Substitutions in an antibody Fv against a cellobiose-specific IIB protein

The target was the cellobiose-specific IIB component of the PTS system from Bacillota.

Target sequence: MKKIVLICVAGMSTSLLVSHMRDAAKADNYECEINAYPIANAPNVIPEADIVLLGPQVKYMANKLKTEYPEKLIEAIDMRVYGMIDGKGALAQARRVMGE

Starting Fv, numbered sequentially along each chain: VH: QVQLVQSGAEVKKPGASVKVSCKASGYTFTDYSTHWVRQAPGQGLEWIGEFYPLFRETNYNEKFKSKATMTVDTSTNTAYMELSSLRSEDTAVYYCASGEDLDIPGLMEYWGQGTLVTVSS VL: DIQMTQSPSSLSASVGDRVTITCSASSSLILFYWYQQKPGKAPKLLIYDASTLQSGVPSRFSGSGSGTDYTFTISSLQPEDIATYYCQQYYGSHTTFGQGTKVEIK

Structure prediction before any mutation:
Amino acid sequence: MKKIVLICVAGMSTSLLVSHMRDAAKADNYECEINAYPIANAPNVIPEADIVLLGPQVKYMANKLKTEYPEKLIEAIDMRVYGMIDGKGALAQARRVMGE
Amino acid sequence: QVQLVQSGAEVKKPGASVKVSCKASGYTFTDYSTHWVRQAPGQGLEWIGEFYPLFRETNYNEKFKSKATMTVDTSTNTAYMELSSLRSEDTAVYYCASGEDLDIPGLMEYWGQGTLVTVSS
Amino acid sequence: DIQMTQSPSSLSASVGDRVTITCSASSSLILFYWYQQKPGKAPKLLIYDASTLQSGVPSRFSGSGSGTDYTFTISSLQPEDIATYYCQQYYGSHTTFGQGTKVEIK
Repeated sequence: MKKIVLICVAGMSTSLLVSHMRDAAKADNYECEINAYPIANAPNVIPEADIVLLGPQVKYMANKLKTEYPEKLIEAIDMRVYGMIDGKGALAQARRVMGE
Repeated sequence: QVQLVQSGAEVKKPGASVKVSCKASGYTFTDYSTHWVRQAPGQGLEWIGEFYPLFRETNYNEKFKSKATMTVDTSTNTAYMELSSLRSEDTAVYYCASGEDLDIPGLMEYWGQGTLVTVSS
Repeated sequence: DIQMTQSPSSLSASVGDRVTITCSASSSLILFYWYQQKPGKAPKLLIYDASTLQSGVPSRFSGSGSGTDYTFTISSLQPEDIATYYCQQYYGSHTTFGQGTKVEIK
């Protein structure tokens, strides 16, 4: 079971995106956990993640987080995917980065 | 050349509302955030919040969440900030500033000229 | 919210002096900026990402620091540098300015 962690700002767009990702995973019979957290929680949640997706407003942290967690997959969410609340697109990005 | 042109000075009584405008030109308005910042006479800068057009979301400083309402009109490239229930301590110059396309978040590279809002009885 | 402490609140120096302003933040996961504001004018961005000079900014201005502690320096103060200087931090879609440092010529 893959653990997909989003580091995003709190808000309606983040909540809807996670919900839409979970719907896409269910439709594909893909077993995963998908949860979003604020940047303050990053040290507590990144170690357990199979992939970390960064929301656009926290994308500026990407290089610092990659340096701090060099064996973790850490990628910024595609800006159009986030803005369109495209859960299928976000899940596809996560799976592609994981080599699936 | 980037320009942010704000509406003119306003004088209001306590309890009133005011709406400040900020018209943008010289860039693609929807690609950048717009910030609002205030400065009371003789005081420092205070961030009110920002609007992200790509997400159609507004991020407020909690201090101002019940005081300020930020909106935009993308057909006129104009940002608005409405202040409600004005008090004398709301007397300040209010600036709009153009943000960034999220590569350098929080950056305020271009500023409007400021709008003085005076609240007096 | 991230708290900012900017020091000093004001200073007076002679032309040619080295001027140093400091800011401390309550968190280390931030981006950091410096602004100049002349009387009656809007702020002007001088430095972004703690140490990168904005285009057109004279090289006598510099910034340094990381984590929670940041320094802004004018290597040789000029008469046109009379202004108030502000630090700014950005954290998770929110931002905060320091209290400002008023710089005057003796």

All structures and outcomes described here are computed predictions, unverified by measurement.

1. The first design carried VH Y52→R in CDR-H2. The starting Fv, its parent, could not be placed reliably on the target, so the tyrosine had no assignable partners. After the substitution, the binder showed a loss in predicted affinity. The arginine variant had no reliable placement either, leaving the loss unexplained.

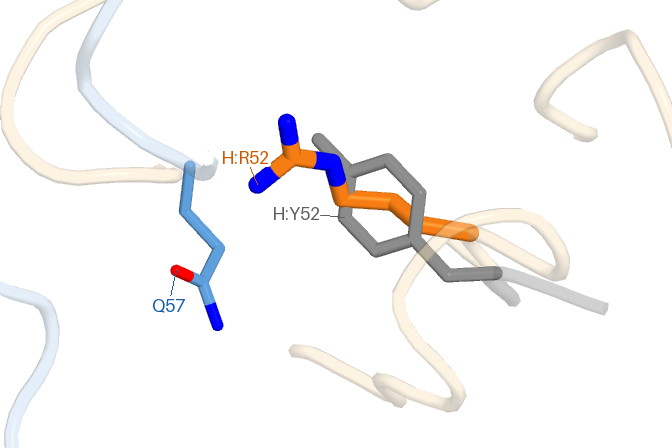
VH Y52→R near target Q57, with the old binder laid onto the new pose (old side chain gray, new one orange, target residues blue). Here and below, any dashes link polar atoms that lie close in one sampled model; only those that persist from model to model count as bonds in the text.

2. VL L31→Y exchanged a CDR-L1 leucine, whose contacts were also unknown, for a larger aromatic residue. Modelled association with the target was disfavored relative to the parent. No dependable binding mode emerged to suggest why.

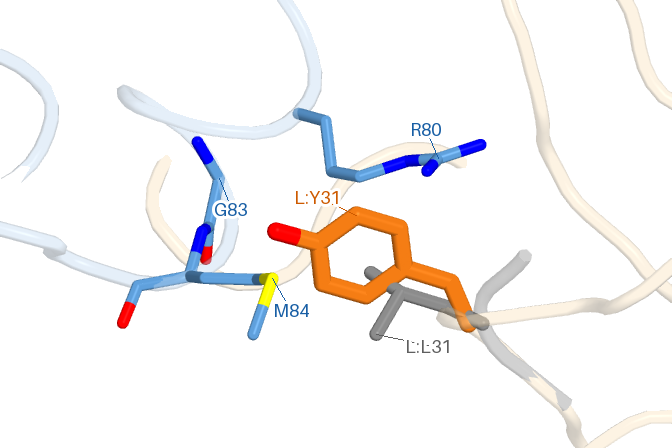
VL L31→Y with target R80, G83 and M84, the old binder superimposed on the new pose.

3. VH Y52→N replaced the CDR-H2 tyrosine with a small, neutral amide. In this variant, predicted recognition of the target was poorer. The complex remained undefined, but the losses with both arginine and asparagine suggested that the position preferred an aromatic ring.

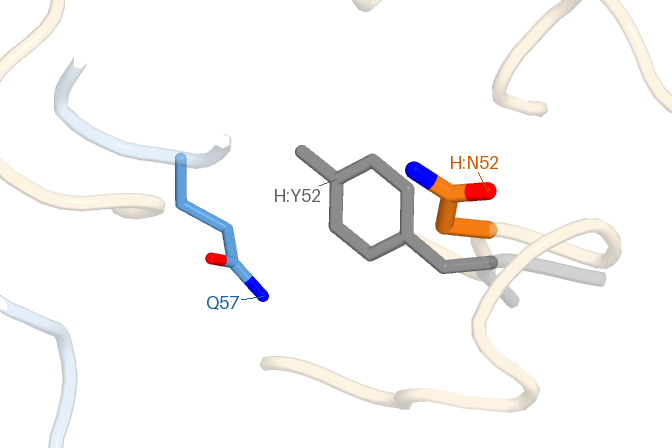
VH Y52→N beside target Q57.

4. VL Y91→L and VL S93→Y removed one ring from CDR-L3 and added another two positions along, neither site having known partners. The pair was predicted to be detrimental to binding. There were no trustworthy contacts to interpret, and neither substitution could be blamed alone.

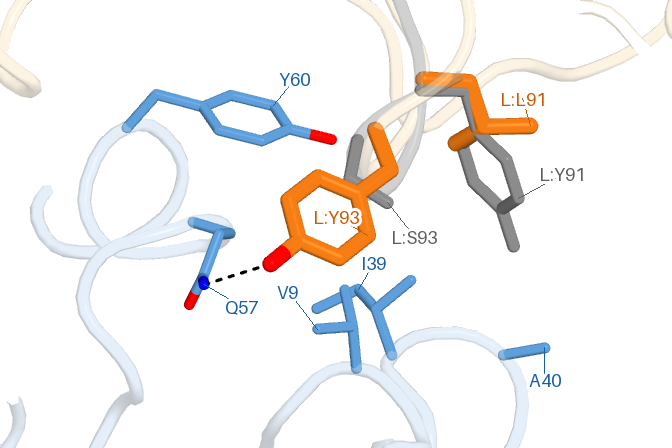
VL Y91→L and S93→Y with target V9, I39, A40, Q57 and Y60.

5. VH F55→I and VH T58→I put isoleucine at two CDR-H2 positions whose contacts were likewise unassigned. The binder showed about the same computed affinity as the parent. Its orientation on the target stayed uncertain, and the starting Fv was retained.

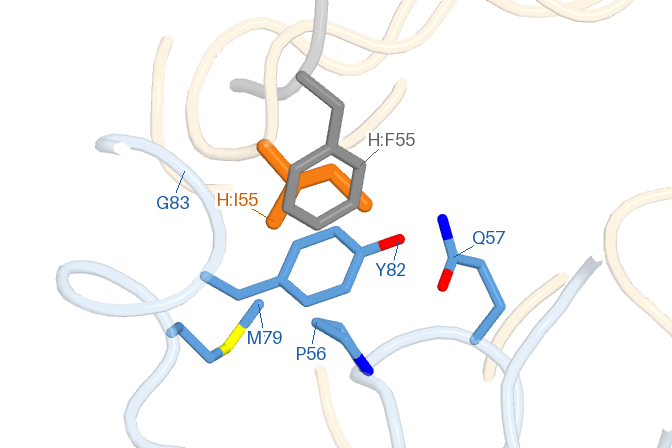
VH F55→I with target P56, Q57, M79, Y82 and G83.

6. VL G92→V added a branched side chain in CDR-L3, where the glycine had no established partner. Predicted association was favored over the parent, and this design became the new parent. The Fv now took up a defined position, in which VL V92 lay against target V9 and its backbone hydrogen-bonded to target Y60. Valine allows fewer backbone conformations than glycine, so it may have steadied the loop while adding nonpolar surface.

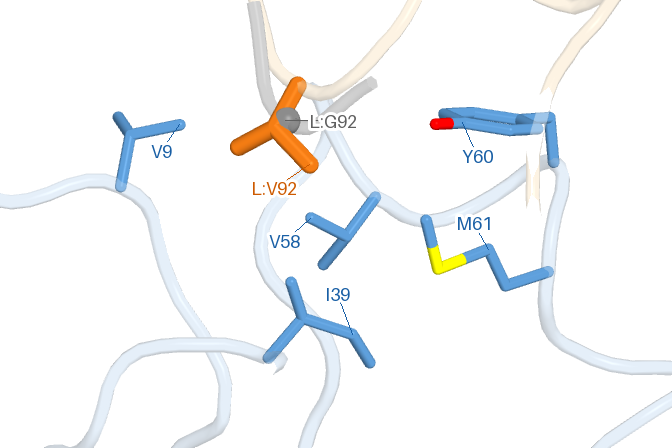
VL G92→V with target V9, I39, V58, Y60 and M61.

7. VH T34→M altered a CDR-H1 residue that made no persistent contact with the target. Modelled recognition was intact but not improved, and the substitution was not kept. Methionine also stayed out of the interface, consistent with its lack of effect, although VH F55 lost its contact with target Q57.

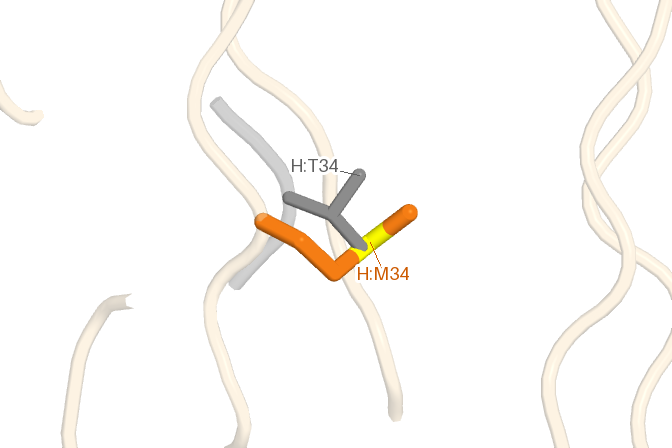
VH T34→M, with no target residue near enough to be drawn.

8. This design combined VH F55→I, VH L102→W in CDR-H3 and VL Y90→D in CDR-L3. In the parent, VH F55 covered target P56, Q57, M79, Y82 and G83, while VH L102 met target M79 and VL Y90 met target Y60. The combination was predicted to be strongly detrimental to binding, and the defined orientation was lost. Crowding by tryptophan or a charge beside the target's tyrosine could have been responsible, but the effects were not separable.

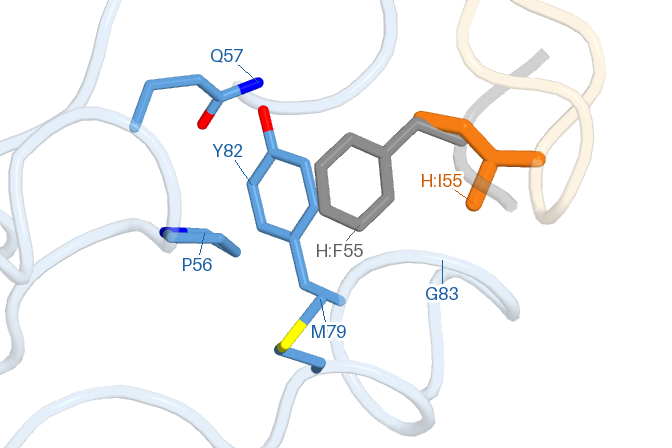
VH F55→I with target P56, Q57, M79, Y82 and G83, the variant laid onto the earlier design's pose.

9. VH F55→I recurred, now with VL Y91→F and VL S93→G. VH F55 covered the patch just described, VL Y91 rested on target I39 and M61, and VL S93 grazed target V9 and Q57. The binder showed a gain in predicted affinity, and all three substitutions were carried forward. VH I55 kept its predecessor's partners except G83, VL F91 rested on target M61, VL G93 brushed target Q57, and VH E57 came against target Y82. Removing the tyrosine hydroxyl may have suited the nonpolar methionine, though no single change could be credited. Isoleucine was tolerated here, making its two companions the likelier sources of the loss in design 8.

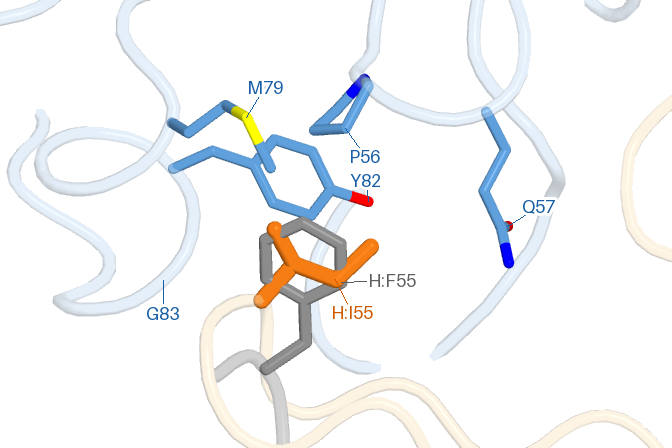
VH F55→I beside target P56, Q57, M79, Y82 and G83.

10. VH Y52→W was paired with VH L107→K in CDR-H3. The tyrosine only skimmed target M79, and the leucine had no lasting target contact. Predicted association was strongly favored over the parent, which this design replaced. VH W52 lay against target P56, Q57 and M79, while VH K107 stayed off the interface. VH R56 gained a hydrogen bond to the backbone of target G83, and VH E57 ceased to pack against target Y82. The larger indole probably covered surface that tyrosine could not, in keeping with the aromatic preference suggested by designs 1 and 3, although a contribution from the lysine could not be excluded.

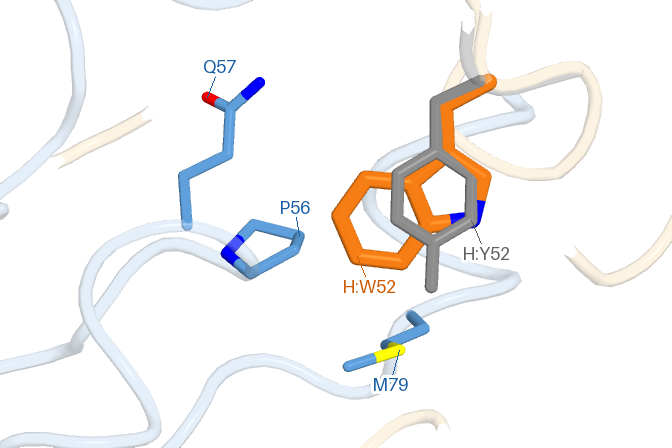
VH Y52→W with target P56, Q57 and M79.

11. VH P105→F in CDR-H3 accompanied VL L29→I in CDR-L1. The proline lay against target Y60, while the leucine hydrogen-bonded to that residue through its backbone and touched target M61 and K64. Predicted recognition was far poorer, and the Fv could no longer be placed with confidence. Losing proline's constraint or moving the leucine's branch toward the backbone may have distorted the loops around target Y60.

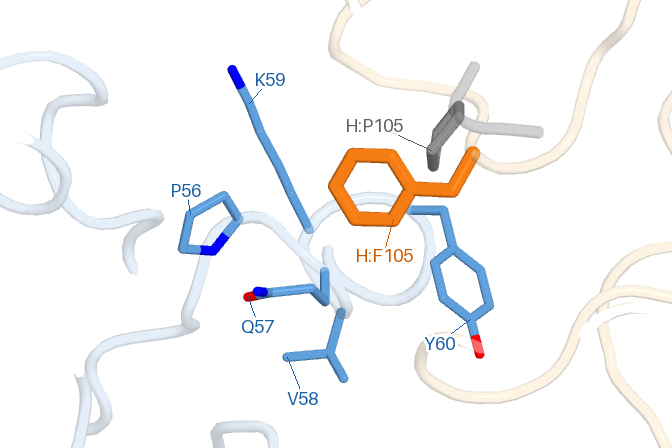
VH P105→F with target P56, Q57, V58, K59 and Y60.

12. VH L54→V, VH L102→F and VL L31→N replaced three leucines. The VH pair, in CDR-H2 and CDR-H3, touched target M79, and VL L31 touched target Y60. The set was predicted to be highly detrimental to binding. The shorter VH V54 only grazed target M79, R80 and G83, whereas VH F102 and VL N31 kept the leucines' partners. Looser packing at the methionine and a polar amide against the tyrosine were plausible costs, though the contacts did not fully explain so large a loss.

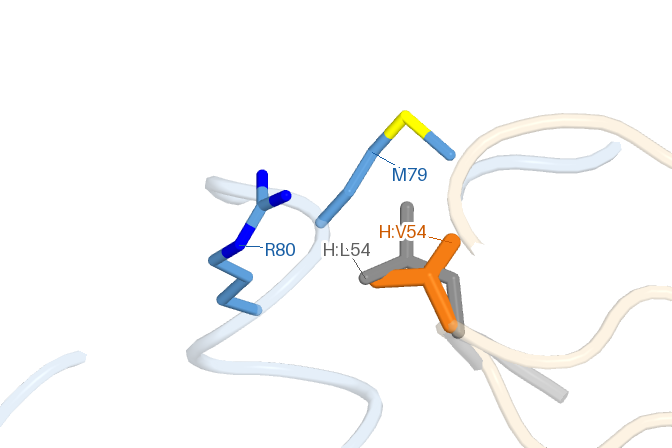
VH L54→V with target M79 and R80.

13. VL L29→E introduced a charge where leucine touched target M61 and K64 and made its backbone hydrogen bond to target Y60. The binder showed a loss in computed affinity relative to the parent. Glutamate formed a salt bridge with target K64, but lost the hydrogen bond and the M61 contact and sat close to target E68. The new ion pair apparently could not repay those losses and the repulsion between like charges.

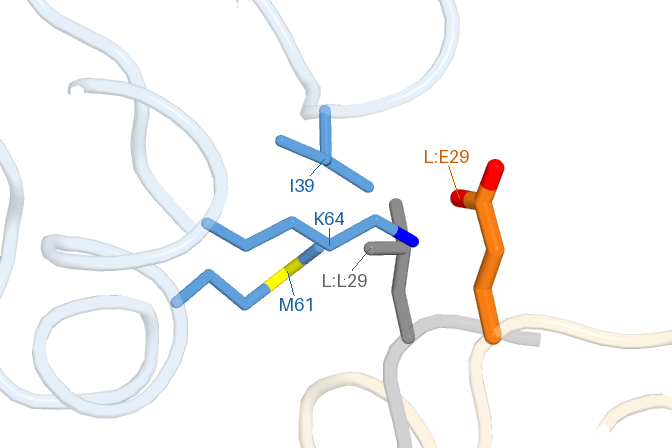
VL L29→E with target I39, M61 and K64.

14. VH L54→F, VH L102→A and VL L31→F again changed the two leucines on target M79 and the one on target Y60. Modelled association was strongly disfavored relative to the parent, and no reliable complex remained. All three replacements were nonpolar, suggesting that size and shape mattered at one or more of these positions.

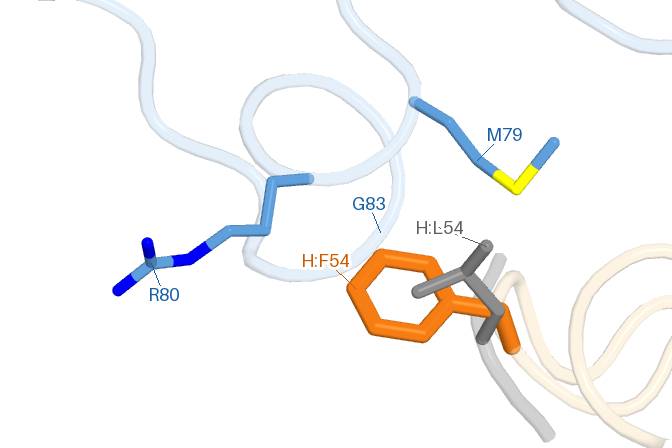
VH L54→F with target M79, R80 and G83.

15. VH D103→Y in CDR-H3 was combined with VL L29→V and VL Y90→T. The aspartate formed a salt bridge with target K59, VL L29 engaged target Y60, M61 and K64, and VL Y90 lay against target Y60. Predicted recognition was much poorer, and the binding mode became uncertain. Removing the ion pair and shortening two packing side chains could each have contributed.

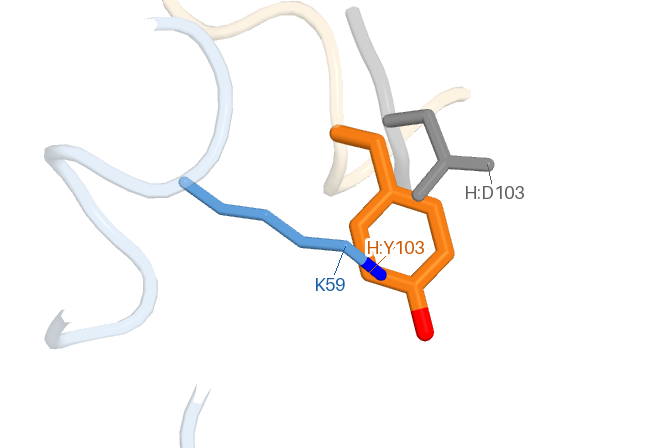
VH D103→Y beside target K59.

Design 10 was the best overall, carrying VH Y52→W, F55→I and L107→K together with VL Y91→F, G92→V and S93→G. Its predicted binding was far better than that of the starting Fv, and its interface was modelled with moderate confidence.

Final sequence: VH: QVQLVQSGAEVKKPGASVKVSCKASGYTFTDYSTHWVRQAPGQGLEWIGEFWPLIRETNYNEKFKSKATMTVDTSTNTAYMELSSLRSEDTAVYYCASGEDLDIPGKMEYWGQGTLVTVSS VL: DIQMTQSPSSLSASVGDRVTITCSASSSLILFYWYQQKPGKAPKLLIYDASTLQSGVPSRFSGSGSGTDYTFTISSLQPEDIATYYCQQYFVGHTTFGQGTKVEIK

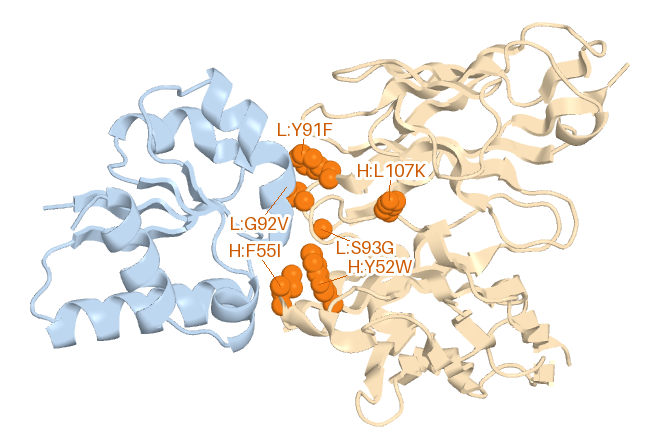
The whole final complex, with the target pale blue, the binder pale orange and side chains that differ from the start as orange spheres.

The predictions favored closely fitted, mostly nonpolar side chains on two patches of the target. The patch formed by P56, Q57, M79 and Y82 was best served by a large aromatic residue, VH W52, alongside the aliphatic VH L54, I55 and L102. At the other, target Y60 was surrounded by VH P105, VL L31 and VL Y90 and hydrogen-bonded to the backbones of VL L29 and V92, while VL F91 covered target I39 and M61. Valine in place of glycine at VL 92 was the only gain traced to a single substitution. Polar contacts completed the modelled interface: VH D103 paired with target K59, VH R56 bonded to the backbone of target G83, and VH E57 hydrogen-bonded to target S13 and Y82.

The predictions disfavored arginine or asparagine at VH 52 and tyrosine at VL 31 in the starting Fv, and glutamate at VL 29 even though it made a salt bridge. The largest predicted losses came from changing the size, shape or polarity of several residues around target M79 or Y60 at once, although the share of each substitution remained unknown.